Reading a Minibinder's Interface with an SCP2 Domain

A tryptophan sits in a loop beside two arginines, at one side of a site whose helices offer leucine, methionine and phenylalanine. The site belongs to our target, an SCP2 domain-containing protein from Hyphomicrobiaceae.

Target sequence: MCSSGDPINVIEKLQNLVNDDAALVNRGRWMSADMLLQIGDTGHLVEIRKGRIENVSPANVYVTPYDFKIRGTEEAWQEFWKPLPKPRHHDIIALIREGKMQMEGNIEMAMANFLTLKLMLEKPRKVGGAS

Starting minibinder, 82 residues long: MESFEEIYRKLEEAIQFFIEFLKSSPNRKKYLKNFLRQFNEFVKDSPYSGDFFQLFLDIARENGVDINEVKEVYAEVVEENQ

Co-folded model of the target and the binder:
């Protein structure tokens, strides 16, 4: 039925996981961006304002405006969000270097905020697979 | 703060990735400043904040990034919190 490892389910929980971590929100308050997360052909727009995720919504990856996009296969996202990912799947950086994920759009904005971005995306990992 | 060993490694990975990006494009002071603002928030309350900044400088130096500029920008960031 419903899979606890489904990346779409993880993305839908991201808003609460990040926003409930007051230290992360405060430390990341310099980040405001519309981030498109793409899993295969499926997209979700994550609207970030001053370190909080204000909205997460399904998005058409071909027409939805965004600041930057992180795109990967379902398998790459599933492995990344495991509590103990395989080597070279433990980090968005590693997945990009291996060609299993790609960062597109306003790369300067993404890189300037990369520390916060990395910590936000890794947040679901601490809850044991994002149920 | 003593349990920051994993955070130290995560900072190192993020710093390395950022510096590699910075050296492959024109040095952009505003992007450096924004990254250092976030860096400062994660380290400023640690007794090891100086060690973390030295890590930043070591990585910058290894990659040919102007460490005097990094120091100047970080001083501006630290002053913003006063």
């Amino acid at each position: 039925m419903c899979s606890s490892g489904d990346p779409i389910n993880v993305i839908e929980k991201l808003q609460n996981l990040v926003n409930d971590d007051a230290a992360l929100v405060n430390r990341g308050r310099w980040m405001s961006a519309d981030m498109l997360l793409q899993i295969g052909d499926t997209g979700h727009l994550v609207e970030i304002r001053k370190g909080r995720i204000e909205n997460v919504s399904p998005a058409n990856v071909y027409v939805t405006p965004y600041d930057f996009k992180i795109r990967g296969t379902e398998e790459a996202w599933q492995e990344f969000w495991k509590p103990l990912p395989k080597p070279r799947h433990h980090d968005i950086i590693a997945l990009i270097r291996e060609g299993k994920m790609q960062m597109e759009g306003n790369i300067e904005m993404a890189m300037a905020n990369f520390l916060t971005l990395k910590l936000m995306l890794e947040k679901p990992r601490k809850v044991g697979g994002a149920s | 703060m003593e349990s920051f060993e994993e955070i130290y490694r995560k900072l190192e990975e993020a710093i390395q990735f950022f510096i590699e990006f910075l050296k492959s494009s024109p040095n952009r002071k505003k992007y450096l400043k924004n990254f250092l603002r976030q860096f400062n928030e994660f380290v400023k309350d640690s007794p090891y904040s100086g060690d973390f900044f030295q890590l930043f400088l070591d990585i910058a130096r290894e990659n040919g990034v102007d460490i005097n500029e990094v120091k100047e920008v970080y001083a501006e960031v630290v002053e913003e919190n006063q």

Nothing here is measured in a lab: structures and outcomes alike are computed. Each candidate is compared with its parent, the best design so far. Residues belong to the binder unless marked as the target's.

1. Problem: How does E20D/Y31R affect the predicted favourability of binding? Solution: It drops sharply. In the parent, Glu20 forms a salt bridge with target Arg97, and Tyr31 rests against target Glu108 and Ala112. The candidate cannot be placed reliably. A shorter acid may fall short of its partner, or arginine may substitute poorly for a ring, but we cannot separate the two.

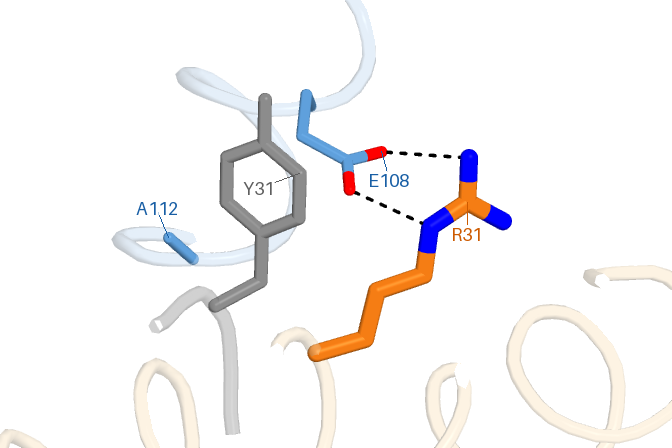
Y31R near target Glu108 and Ala112, with the old side chain gray, the new one orange and target residues blue. These views use one predicted model apiece and draw its polar contacts as dashes; only those that persist from model to model count as bonds in the text.

2. Problem: Say we build in L11S/F18N. Predicted gain, loss, or no real change in binding? Solution: A large loss. Leu11 and Phe18, on the first helix, meet target Leu115 and Met111 respectively. With both made small and polar, no dependable complex emerges, probably because these greasy target residues lose their cover.

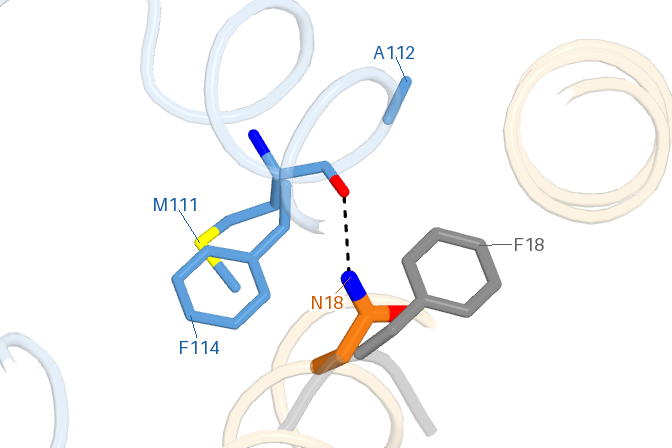
F18N beside target Met111, Ala112 and Phe114.

3. Problem: Does A14W/E41W sacrifice predicted binding strength? Solution: Yes, severely. Ala14 lies against target Leu115, while Glu41, on the second helix, touches target Arg27 and pairs with target Arg29. The candidate's placement is uncertain; either tryptophan may be too bulky.

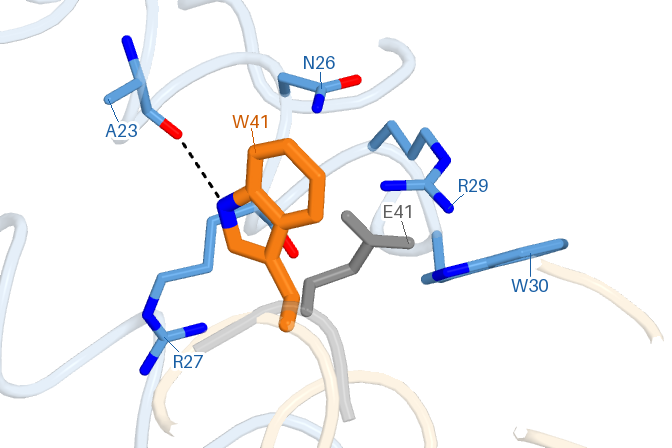
E41W among target Asn26, Arg27, Arg29 and Trp30.

4. Problem: What does N34E do to the computed favourability of binding? Solution: It goes up. Asn34, on the second helix, hydrogen-bonds to target Asn113. Glu34 instead leans on target Ala112, and Phe42 picks up target Leu24. The longer side chain may let the helix settle better. We carry N34E forward.

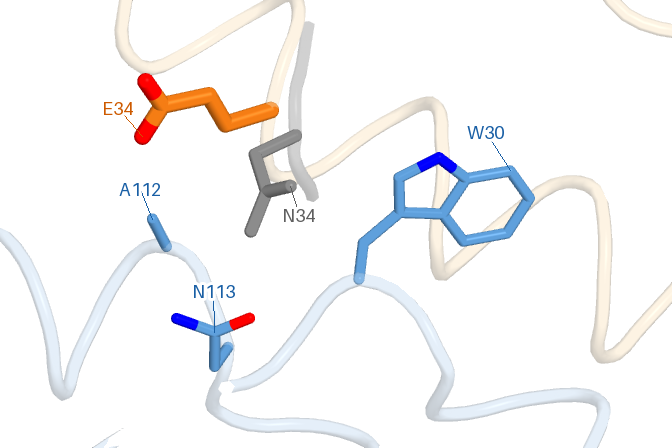
N34E with target Trp30, Ala112 and Asn113.

5. Problem: Suppose we introduce Q16T/E41A. Is binding expected to gain, lose or hold? Solution: It gains. Position 16, on the first helix, has no lasting target contact before or after. Ala41 still touches target Arg27 but gives up the salt bridge to target Arg29. Meanwhile Phe17 trades target Met111 for Arg97, and Phe42 leaves target Leu24. The bridge seems dispensable, though neither replacement is tested alone. Both join the parent.

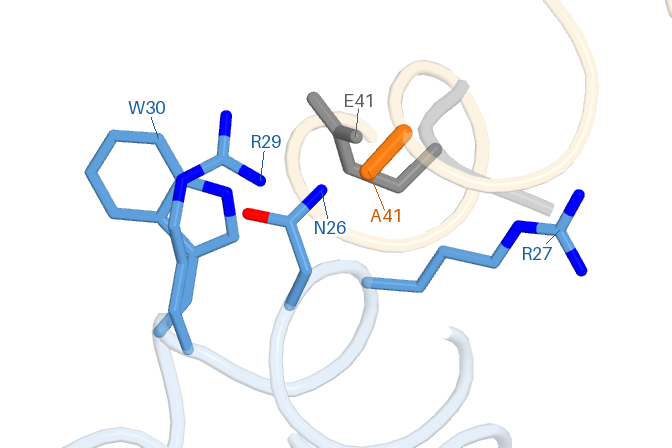
E41A facing target Asn26, Arg27, Arg29 and Trp30.

6. Problem: Does Y31L/N63Y cost modelled binding strength? Solution: Yes, it does. Leu31, on the second helix, keeps target Glu108 but loses the tyrosine's contact with target Ala112. Position 63, on the third helix, stays off the interface. Ser25 gains a hydrogen bond to target Glu108, to no net benefit. The lost packing or an indirect effect of Tyr63 could be responsible.

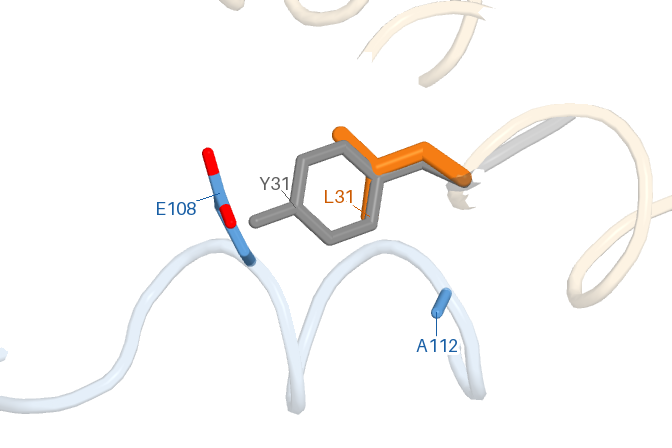
Y31L next to target Glu108 and Ala112.

7. Problem: How does predicted binding respond to F42E? Solution: It becomes far less favourable. Phe42, on the second helix, covers target Arg27, Leu115 and Leu119. Glu42 forms a salt bridge with that arginine but abandons target Leu119, and Ala14 slips off target Leu115. A charge pair apparently cannot repay putting a carboxylate beside leucines.

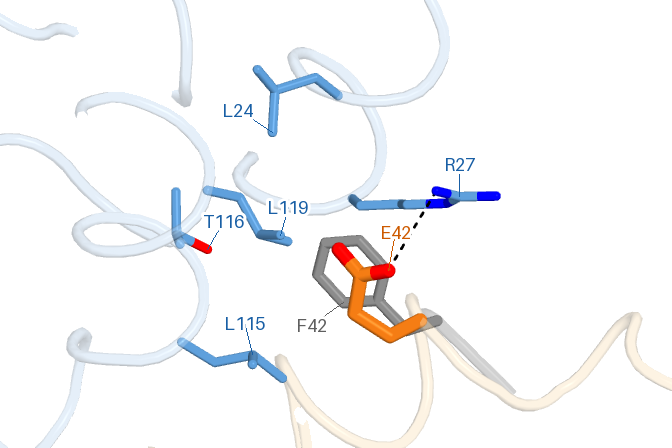
F42E amid target Leu24, Arg27, Leu115 and Leu119.

8. Problem: Say we make E20Y/A41D. Gain, loss, or no real change in computed binding? Solution: Loss. Tyr20 forfeits the first helix's salt bridge to target Arg97 and finds no stable partner. Asp41 keeps target Arg27, pairs with target Arg29 and hydrogen-bonds to target Trp30. The broken bridge may outweigh these additions, or an acid at 41 may itself be unhelpful.

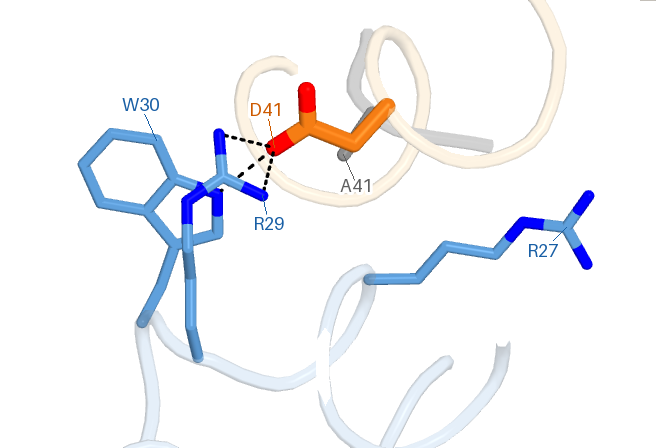
A41D alongside target Arg27, Arg29 and Trp30.

9. Problem: Does A14V/Q38P sacrifice expected binding strength? Solution: No, it improves. Val14 keeps target Leu115 and exchanges target Phe114 for Lys118. On the second helix, Pro38 retains target Trp30 but sheds glutamine's hydrogen bonds to target Ala112, Asn113 and Thr116. Glu13 loses its links to target His90 and Lys118, while Phe17 leaves target Arg97 and gains target Ile96, Met103 and Met111. Better hydrophobic packing plausibly outweighs the polar losses, though we cannot credit either replacement alone. Both are kept.

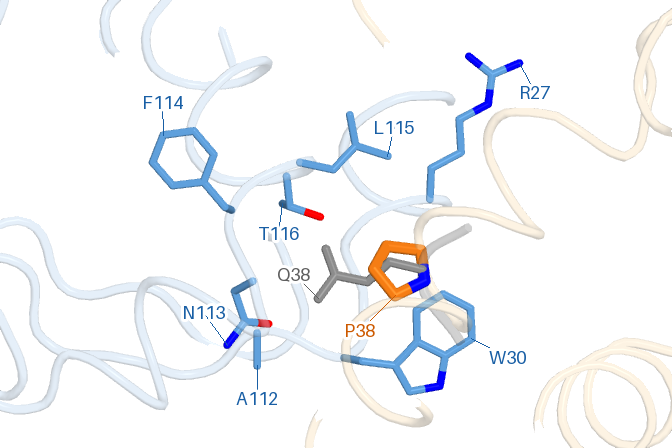
Q38P with target Trp30, Ala112, Asn113 and Thr116.

10. Problem: How is the modelled favourability of binding affected by P38D? Solution: It falls steeply. Asp38 hydrogen-bonds to the target backbone at Phe114, Leu115 and Thr116, but both position 38 and Ala41 lose target Trp30. Those bonds probably cannot pay for uncovering the tryptophan and stripping water from a charge.

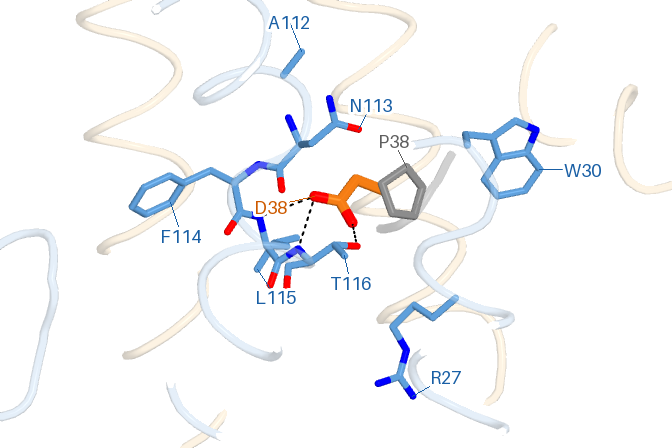
P38D near target Trp30, Phe114, Leu115 and Thr116.

11. Problem: Suppose we try Q82N. Predicted gain, loss, or neither? Solution: No real change. The binder's last residue sits in a loop, where neither amide holds on to the target. The parent stays.

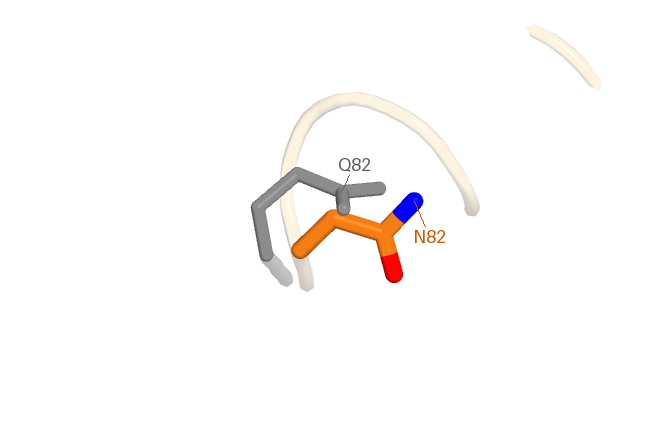
Q82N, with no target residue near enough to draw.

12. Problem: Does F21S/F35M give up predicted binding strength? Solution: Yes, a great deal. Phe21, on the first helix, presses against target Glu108 and Met111, whereas Phe35, on the second, only grazes target Met111, Ala112 and Leu115. No trustworthy arrangement is found for the candidate. Losing Phe21 is the likelier cause, although Phe35 might support the binder's own fold.

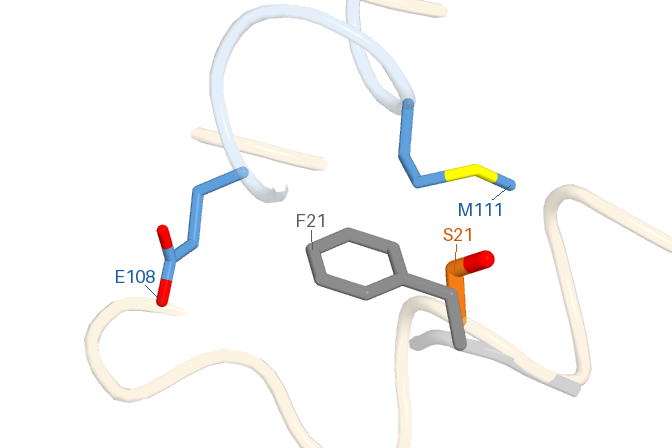
F21S laid onto the parent's pose, by target Glu108 and Met111.

13. Problem: What happens to the computed favourability of binding with I67T? Solution: It is essentially unaffected. Neither side chain at this fourth-helix position engages the target, which presumably explains the indifference. We keep the parent.

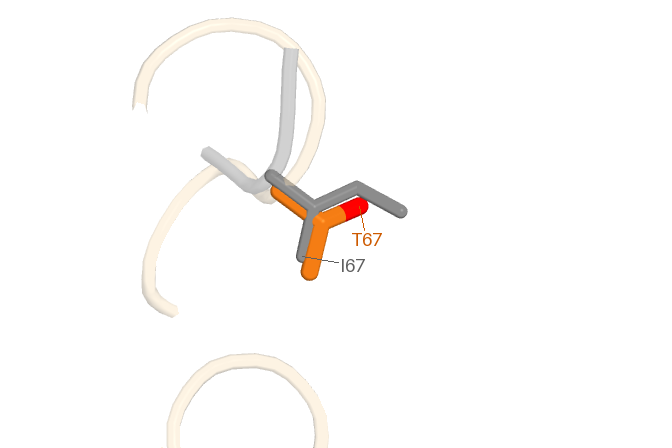
I67T, with no target residue within drawing range.

14. Problem: Say we install M1S/R28K. Is binding expected to gain, lose or hold? Solution: It holds about level. Position 1, in a loop, and position 28, on the second helix, lack persistent target contacts in both designs. Neither replacement is carried forward.

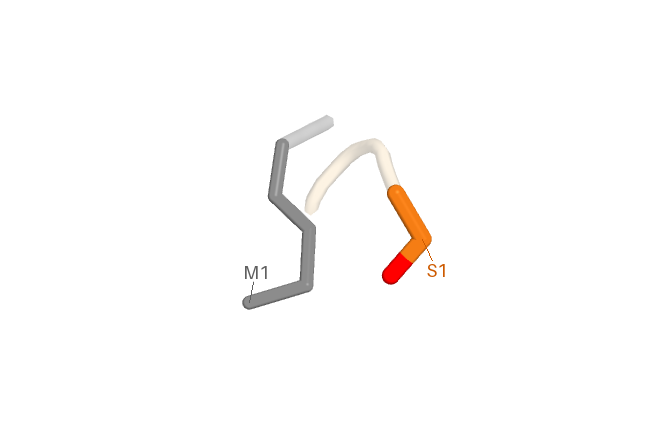
M1S, with the old binder laid onto the new pose and no target residue close enough to show.

15. Problem: Does P38N sacrifice modelled binding strength? Solution: Yes, it weakens. Asn38 hydrogen-bonds to target Asn113, Thr116 and the backbone of Ala112, yet positions 38 and 41 again lose target Trp30. Since a neutral side chain also suffers, charge is unlikely to be the whole story; covering the tryptophan seems to matter.

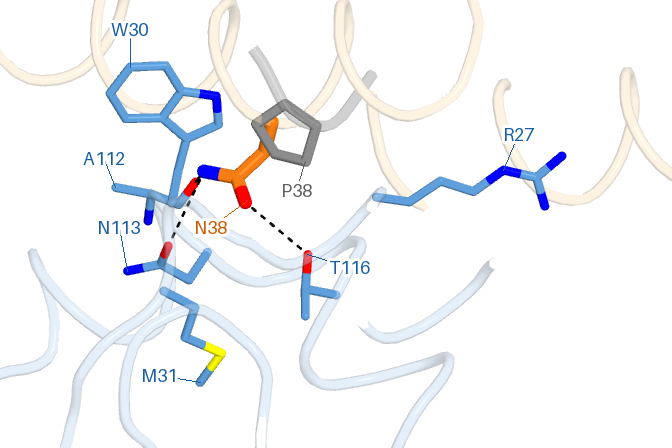
P38N among target Trp30, Ala112, Asn113 and Thr116.

16. Problem: How does Y31L alone affect the predicted favourability of binding? Solution: Hardly at all. Both side chains touch target Glu108, and the candidate adds contacts from Phe21 to target Ile107 and from Asn27 to target Glu108. This casts suspicion on N63Y in candidate 6, but the parents differ: here Tyr31 has no contact with target Ala112 to lose. The parent stands.

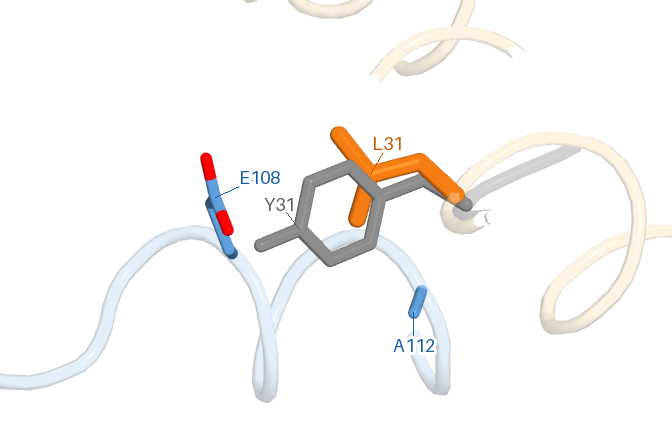
Y31L shown against target Glu108 and Ala112.

The best design is candidate 9, which carries A14V/Q16T/N34E/Q38P/E41A and is predicted to bind far better than the start.

Final sequence: MESFEEIYRKLEEVITFFIEFLKSSPNRKKYLKEFLRPFNAFVKDSPYSGDFFQLFLDIARENGVDINEVKEVYAEVVEENQ

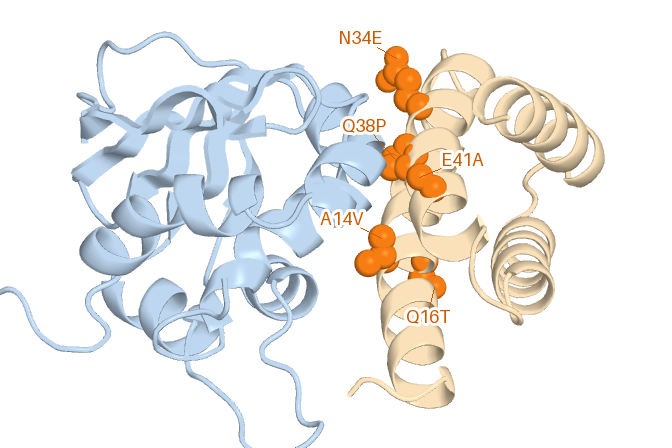
The whole final complex, target pale blue and binder pale orange, with side chains that differ from the start as orange spheres.

So what does this target want? The predictions favour a hydrophobic face spread over two helices. On the first, Leu11 and a compact Val14 meet target Leu115, Phe17 nestles among target Ile93, Ile96, Met103, Met111 and Phe114, and Phe18 and Phe21 cover target Met111. On the second, they favour small nonpolar residues, Pro38 and Ala41, against target Trp30, and a large hydrophobe at 42 over target Leu115 and Leu119. Glutamate is preferred to asparagine at 34, while 31 accepts tyrosine or leucine in the final design.

Lys10 and Glu20 retain salt bridges to target Glu122 and Arg97, though neither is tested alone. The predictions argue against trading packing for polar contacts at 38 or 42. With less certainty, because the replacements come in pairs, they also discourage small polar residues at 11, 18 and 21, arginine at 31, and tryptophan at 14 or 41.